# Reading substitutions in a thioesterase minibinder

The target is a thioesterase from Alphaproteobacteria.

Target sequence: MGPREAYRYWTAIPTRFSDNDMLGHINNVVYFRFFETVVVQFLIEQASLNWQTDPIVPFAIDIRCRFCRPLAYPAAVDAGLVIGTLGTSSVRYDIALHAAGDQAAAAVGHFVHVYVDRQTERPVPIPAPIRAVYERFLAP

Starting minibinder: QLEKIQLEPDLAITVDLDKLGVFRFDHGGASIVVEIFRETDKIAVVIVNYEYKGEKDAALVRFPLNN

Here is the predicted structure of the unmutated complex.
């Protein structure tokens, strides 16, 4: 995974000077923010998820990142995702981060959501409308 | 509260959620740095930065607390 054509949904994320560490590179923890950003934007745009009102909501439980090349302000980040694994209550998004205009991935990894009942916080099946969206974005 | 984190198919670590802070160690051929903190009274966050087989990786895992 990593090349741009492997991913089904893309968004551009601006970087900030404060994202850089003392070495002039974006701090590792900031990469997790980029992963979260593309996942949340995907869900809002494609699945119409509303965290404030929906009775069943995704809870992030596992984020993994392999650092291939450093990212740095001021270049924007192109974040791409594809659905890698679709379980009964869980979903794994496979994600790549590219510096804008760069064909090689700067980072690759995944983000895992588990769907829970808002009141009990116990895992429940992914709602059918959201599952249908995930199925359209599965990796080949 | 002891939790297992599977970092790679052949690499796992166990963390003690009762001990907050930053911990550095070698395990299973990996160089590992773990940070453990409380996000809320009910959720602990574990951030793992590690180098394994020449690659730098990181994981962030959230655990509900048993309390």
């Amino acid at each position: 995974m990593g090349p741009r054509e492997a991913y089904r949904y893309w968004t551009a994320i601006p970087t900030r000077f404060s994202d850089n560490d003392m070495l002039g590179h974006i701090n590792n923890v900031v990469y997790f923010r980029f992963f979260e950003t593309v996942v949340v934007q995907f869900l809002i745009e494609q699945a119409s998820l509303n965290w404030q009102t929906d009775p069943i909501v995704p809870f992030a439980i596992d984020i993994r990142c392999r650092f291939c090349r450093p990212l740095a302000y001021p270049a924007a980040v192109d974040a791409g995702l594809v659905i890698g694994t679709l379980g009964t209550s869980s979903v794994r998004y496979d994600i790549a981060l590219h510096a804008a205009g760069d064909q090689a991935a700067a980072a690759v990894g995944h983000f895992v959501h588990v769907y829970v009942d808002r009141q009990t916080e116990r895992p429940v099946p992914i709602p059918a409308p959201i599952r249908a969206v995930y199925e359209r974005f599965l990796a080949p | 509260q002891l939790e297992k984190i599977q970092l790679e198919p052949d690499l796992a670590i166990t963390v003690d959620l009762d001990k907050l802070g930053v911990f550095r160690f070698d395990h299973g051929g990996a160089s590992i740095v773990v940070e453990i903190f409380r996000e809320t009274d009910k959720i602990a966050v574990v951030i793992v930065n590690y180098e394994y087989k020449g690659e730098k990786d990181a994981a962030l895992v959230r655990f509900p607390l048993n309390n």

All structures and changes in binding described here come from computation, not from measurement.

## Variant 1

What does the binder substitution p.Leu60His do?

Prediction: The modelled interface improves. In binder strand 6, histidine keeps leucine's contact with target Phe32 and its backbone hydrogen bond to target Ile63. It stops packing against Ile63, however, and binder Ile43 leaves target Phe59, so the contacts do not explain the gain. This variant becomes the running best.

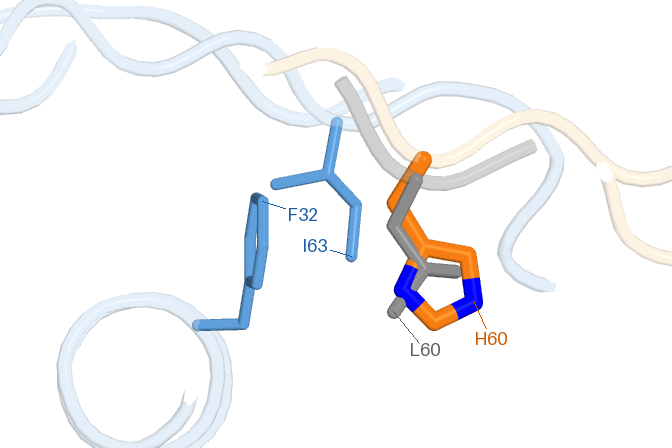
The p.Leu60His site, with the old side chain gray, the new one orange, and target Phe32 and Ile63 blue. Each close-up shows one of several predicted models, with close polar atoms joined by dashes; some don't hold up in repeat predictions, and the text doesn't count them.

## Variant 2

How do p.Glu8Met, p.Lys56Glu, p.Asp57Glu and p.Ala59Glu fare together?

Prediction: The variant ranks far lower than the running best. Binder positions 8 and 57 lose their salt bridges to target Arg66. Binder Glu57 and Glu59 pair with target Arg64, and binder Glu56 reaches target Asn28, but Glu59 also lies near the negative target Asp62. Repulsion and the lost pairings may outweigh the gains.

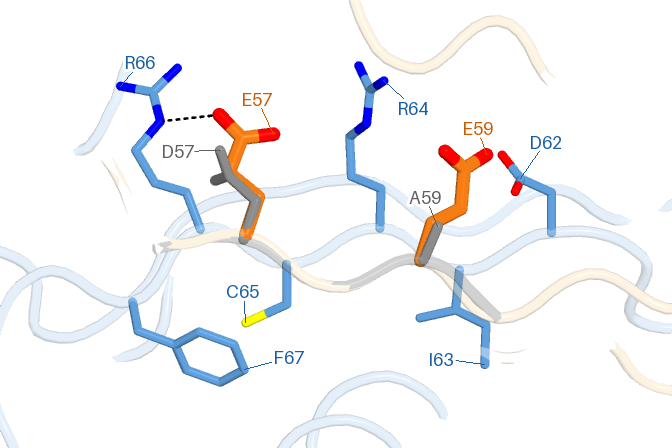
Substitutions p.Ala59Glu and p.Asp57Glu beside target Asp62, Arg64 and Arg66.

## Variant 3

What follows from p.Ala59Leu alone?

Prediction: Predicted affinity decreases, so binder Ala59 stays. Both side chains rest against target Arg64, and leucine finds no additional partner. Its bulk may be harder to accommodate beside the arginine.

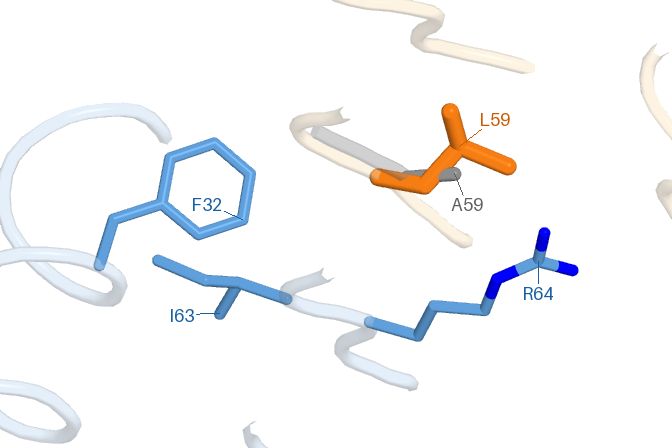
Substitution p.Ala59Leu with target Phe32, Ile63 and Arg64.

## Variant 4

Where does a variant with p.Ile5Leu, p.Glu8Ser, p.Ala58Gly and p.Arg62Leu rank?

Prediction: It ranks far worse, and the binder shifts on the target. Lacking alanine's methyl group, binder Gly58 no longer touches target Phe32 and Phe67, while binder Ser8 cannot retain the salt bridge to target Arg66. Binder Leu62 trades a hydrogen bond to target Ala60 for contact with target Phe59. Glycine may also loosen the strand, but no single cause is isolated.

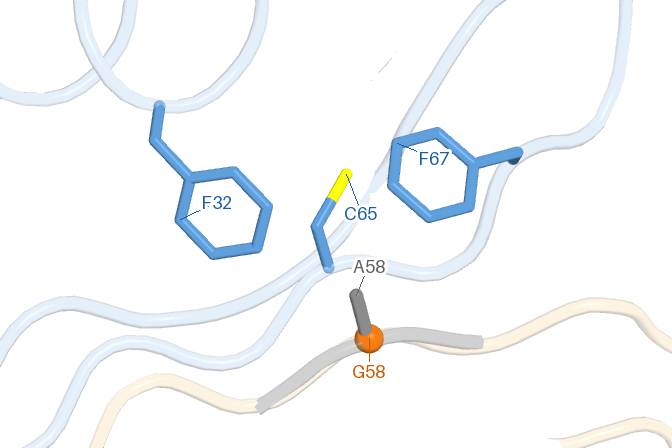
Substitution p.Ala58Gly among target Phe32, Cys65 and Phe67.

## Variant 5

What is the effect of p.Lys56Arg?

Prediction: Predicted affinity increases. Binder Arg56 keeps the backbone hydrogen bond with target Phe67, now packs against that residue, and hydrogen-bonds to target Asn28, as does binder Asn49. Since the charge is unchanged, arginine's longer reach and broad guanidinium group probably matter. The running best now carries Arg56 and His60.

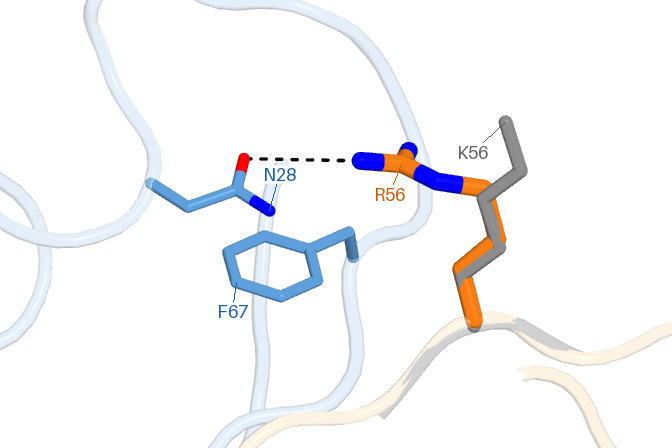
Substitution p.Lys56Arg next to target Asn28 and Phe67.

## Variant 6

How does the design respond to p.Gln6Lys, p.Asp57Asn, p.His60Leu and p.Val61Leu?

Prediction: It ranks higher, and all four enter the running best. Binder Leu61 lies against target Asp62, which valine only grazed. Binder Asn57 replaces a salt bridge to target Arg66 with a hydrogen bond, while binder Glu55 gains a salt bridge there. The binder's Lys6 and restored Leu60 keep their predecessors' contacts, though its Asn49 releases target Asn28. Credit cannot go to any one substitution.

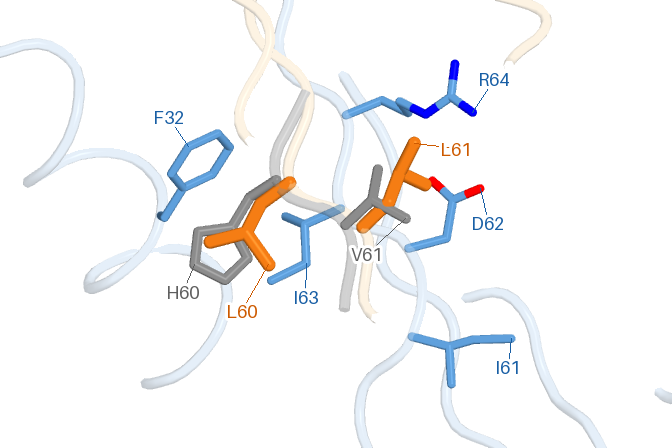
Substitutions p.His60Leu and p.Val61Leu with target Phe32, Asp62 and Ile63.

## Variant 7

What happens with p.Lys42Arg, p.Asn57Thr, p.Leu60Gln and p.Arg62Glu?

Prediction: The modelled interface deteriorates sharply. Binder Gln60 loses packing against target Ile63, and binder Glu62 loses arginine's contacts with target Phe59 and Ala60. The binder's Ile43 and Arg56 also part from target Phe59 and Asn28, respectively. Backbone pairing at binder positions 60 and 62 survives, suggesting that it needs side-chain support.

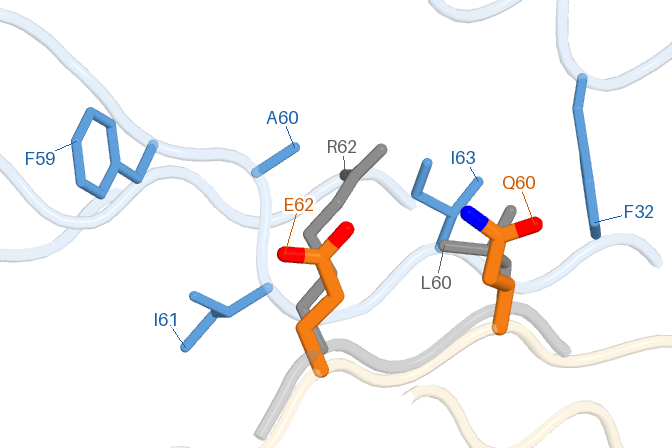
Substitutions p.Leu60Gln and p.Arg62Glu near target Phe32, Phe59, Ala60 and Ile63.

## Variant 8

How does p.Ile43Leu compare with the running best?

Prediction: It ranks about the same. From binder strand 5, either isomer covers target Phe59, so hydrophobic character may count for more than branching. Ile43 is retained.

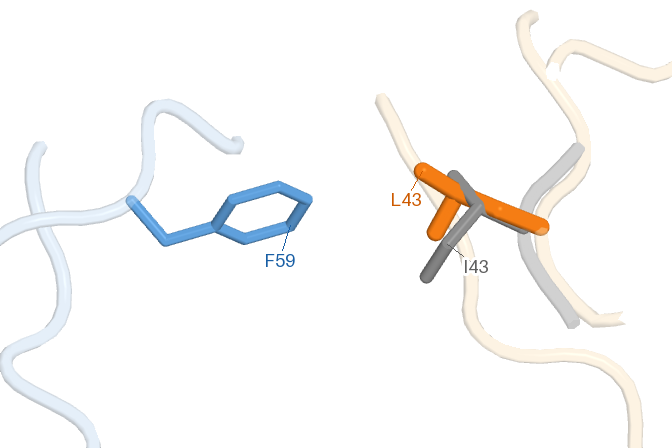
Substitution p.Ile43Leu beside target Phe59.

## Variant 9

What comes of p.Ala58Phe?

Prediction: The substitution is predicted to be damaging and is dropped. Binder Phe58 keeps the backbone bond to target Cys65 and still touches target Phe67, but loses target Phe32. A methyl group seems to fit against both target rings in a way that another ring cannot.

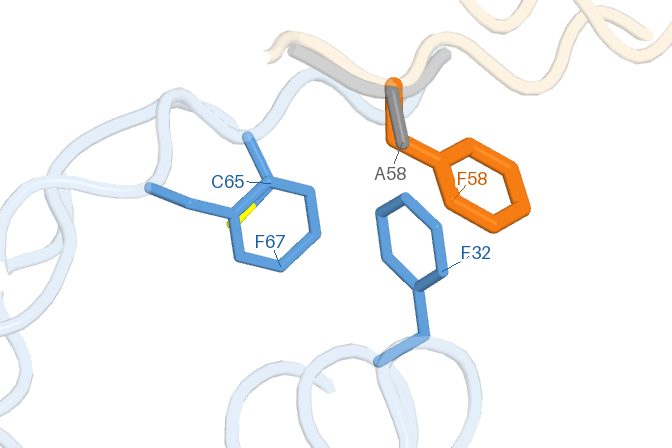
Substitution p.Ala58Phe with target Phe32, Cys65 and Phe67.

## Variant 10

Does p.Asn57Ser alter the ranking?

Prediction: The ranking is essentially unchanged. Binder Ser57 still hydrogen-bonds to target Arg66 without packing against it, which suggests that this packing contributes little. The running best keeps Asn57.

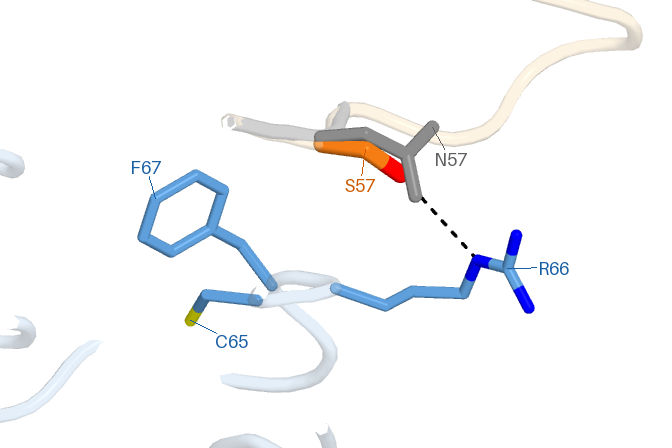
Substitution p.Asn57Ser alongside target Cys65, Arg66 and Phe67.

## Variant 11

What results from combining p.Asn57Trp, p.Ala58Val, p.Leu61Gln and p.Arg62Ser?

Prediction: Predicted affinity decreases greatly. The binder's Trp57 spans target Arg64 and Arg66, its Val58 adds packing with target Cys65, and its Gln61 hydrogen-bonds to target Asp62. Yet target Phe59 loses contact with binder positions 43 and 62, and target Arg66 loses polar bonds from binder positions 8 and 57. The new contacts apparently fail to compensate.

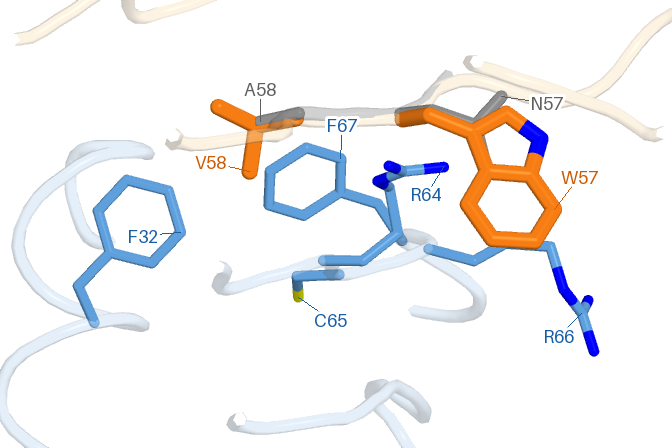
Substitutions p.Ala58Val and p.Asn57Trp with target Phe32, Arg64, Arg66 and Phe67.

## Variant 12

What is expected from p.Arg38Lys?

Prediction: The exchange is predicted to be tolerated, with no real change in rank. Neither side chain, in binder strand 4, makes lasting contact with the target, and the charge is preserved. Arg38 stays.

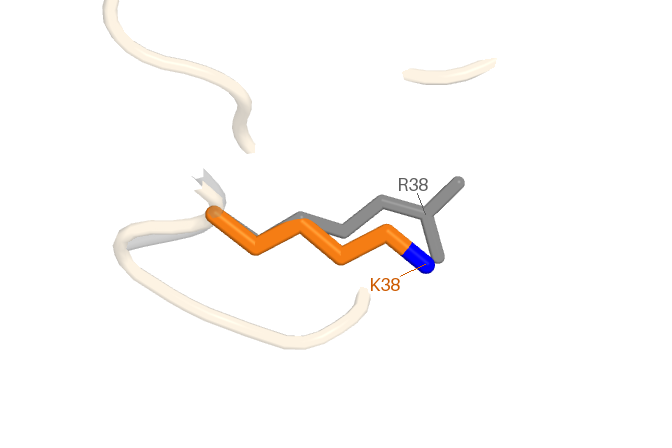
Substitution p.Arg38Lys, with no target residue near enough to show.

## Variant 13

How do p.Lys6Tyr, p.Asn57Tyr, p.Ala59Phe and p.Leu61Val act together?

Prediction: This combination ranks far lower. Target Arg66 loses its hydrogen bond from binder position 57, its salt bridge with binder Glu8 and its packing with binder Glu55. Binder Val61 scarcely reaches target Asp62, and binder Ile43 leaves target Phe59. The binder's new Phe59 merely retains contact with target Arg64, and its bulk may be a burden, as leucine's seemed to be.

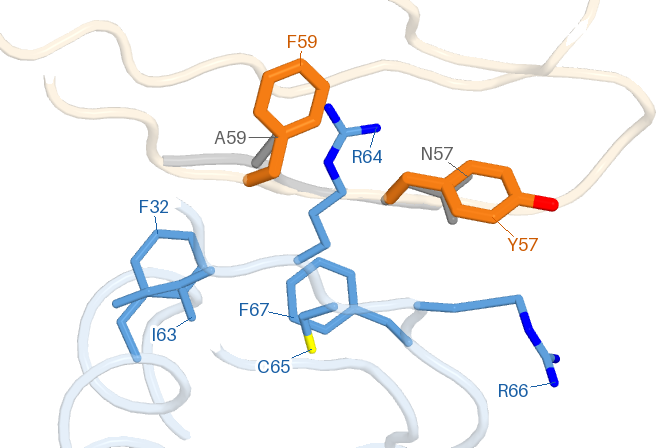
Substitutions p.Asn57Tyr and p.Ala59Phe near target Arg64 and Arg66.

## Variant 14

What do p.Lys42Arg, p.Ile43Thr, p.Ala59Asp and p.Leu60Lys bring?

Prediction: Together they are predicted to be severely damaging. The binder's Asp59 and Glu8 form salt bridges with target Arg64, but target Arg66 loses its bonds to binder Glu8 and Asn57. Neither Thr43 nor Arg62 of the binder covers target Phe59. Binder Lys60 also brings a charge toward hydrophobic target Phe32 and Ile63, a plausible further cost.

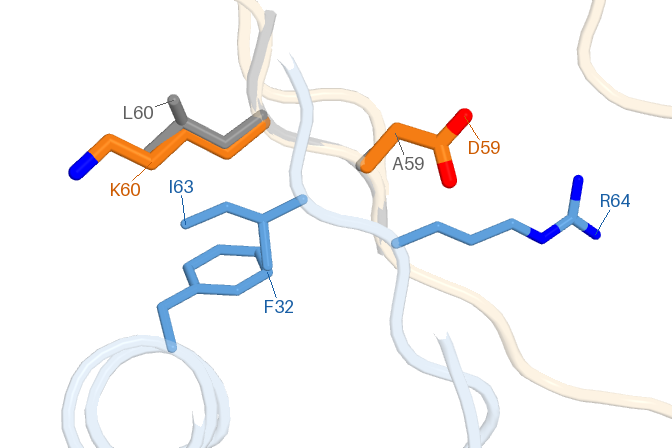
Substitutions p.Leu60Lys and p.Ala59Asp with target Phe32, Ile63 and Arg64.

## Variant 15

Where does p.Asn57Phe place the design?

Prediction: It ranks roughly level with the running best, which keeps Asn57. The ring lies against target Arg66, although the hydrogen bond disappears, as do binder Glu8's salt bridge and binder Glu55's packing there. Aromatic contact with arginine may offset these losses, or they may cost little alone.

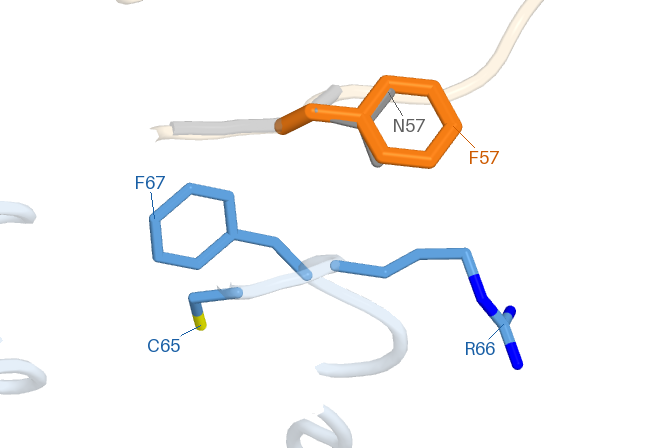
Substitution p.Asn57Phe beside target Cys65, Arg66 and Phe67.

## Variant 16

What is the outcome of p.Lys6Glu, p.Asn57Asp, p.Ala59Leu and p.Leu60Met?

Prediction: The variant ranks worse and is set aside. Binder Asp57 regains a salt bridge to target Arg66 and the other three positions keep their partners, so the contacts offer no clear explanation. Binder Leu59 is a suspect, since it lowers the ranking alone in variant 3.

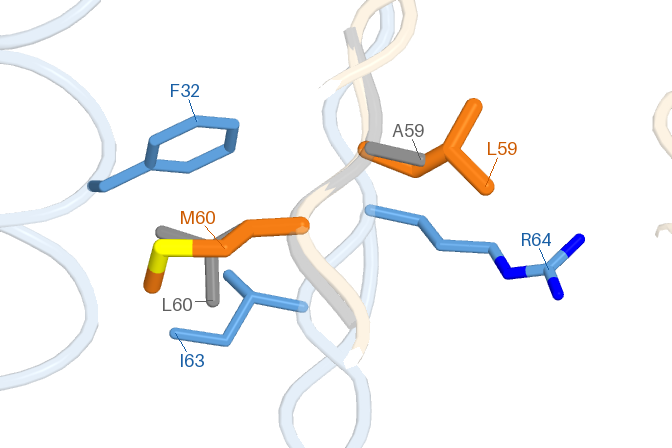
Substitutions p.Leu60Met and p.Ala59Leu near target Phe32, Ile63 and Arg64.

## What this target wants from a binder

The overall best is variant 6, which ranks far above the start and has a confidently predicted interface. It carries p.Gln6Lys, p.Lys56Arg, p.Asp57Asn and p.Val61Leu, with position 60 back to leucine.

Final sequence: QLEKIKLEPDLAITVDLDKLGVFRFDHGGASIVVEIFRETDKIAVVIVNYEYKGERNAALLRFPLNN

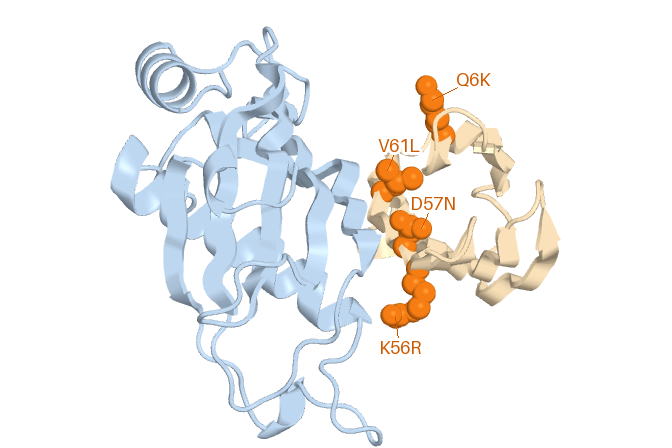
The final complex, with the target pale blue, the binder pale orange and side chains that differ from the start as orange spheres.

The predictions favor a binder strand whose positions 56, 58, 60 and 62 pair backbone to backbone with target Phe67, Cys65, Ile63 and Ile61. Arginine suits both ends, reaching target Asn28 from position 56 and target Phe59 and Ala60 from position 62. Alanine suits binder position 58, against target Phe32 and Phe67, and position 59, against target Arg64. Leucine or histidine at binder position 60 covers target Phe32, and isoleucine or leucine at 43 covers target Phe59.

The best model also sets binder Leu61 against target Asp62 and surrounds target Arg66 with binder Glu8, Glu55 and position 57, which accepts asparagine, serine or phenylalanine.

The clearest thing to avoid is bulk at binder positions 58 and 59. The predictions also disfavor replacing binder Arg62, uncovering target Phe59 or placing an acid at binder position 59, although that evidence comes from combined substitutions.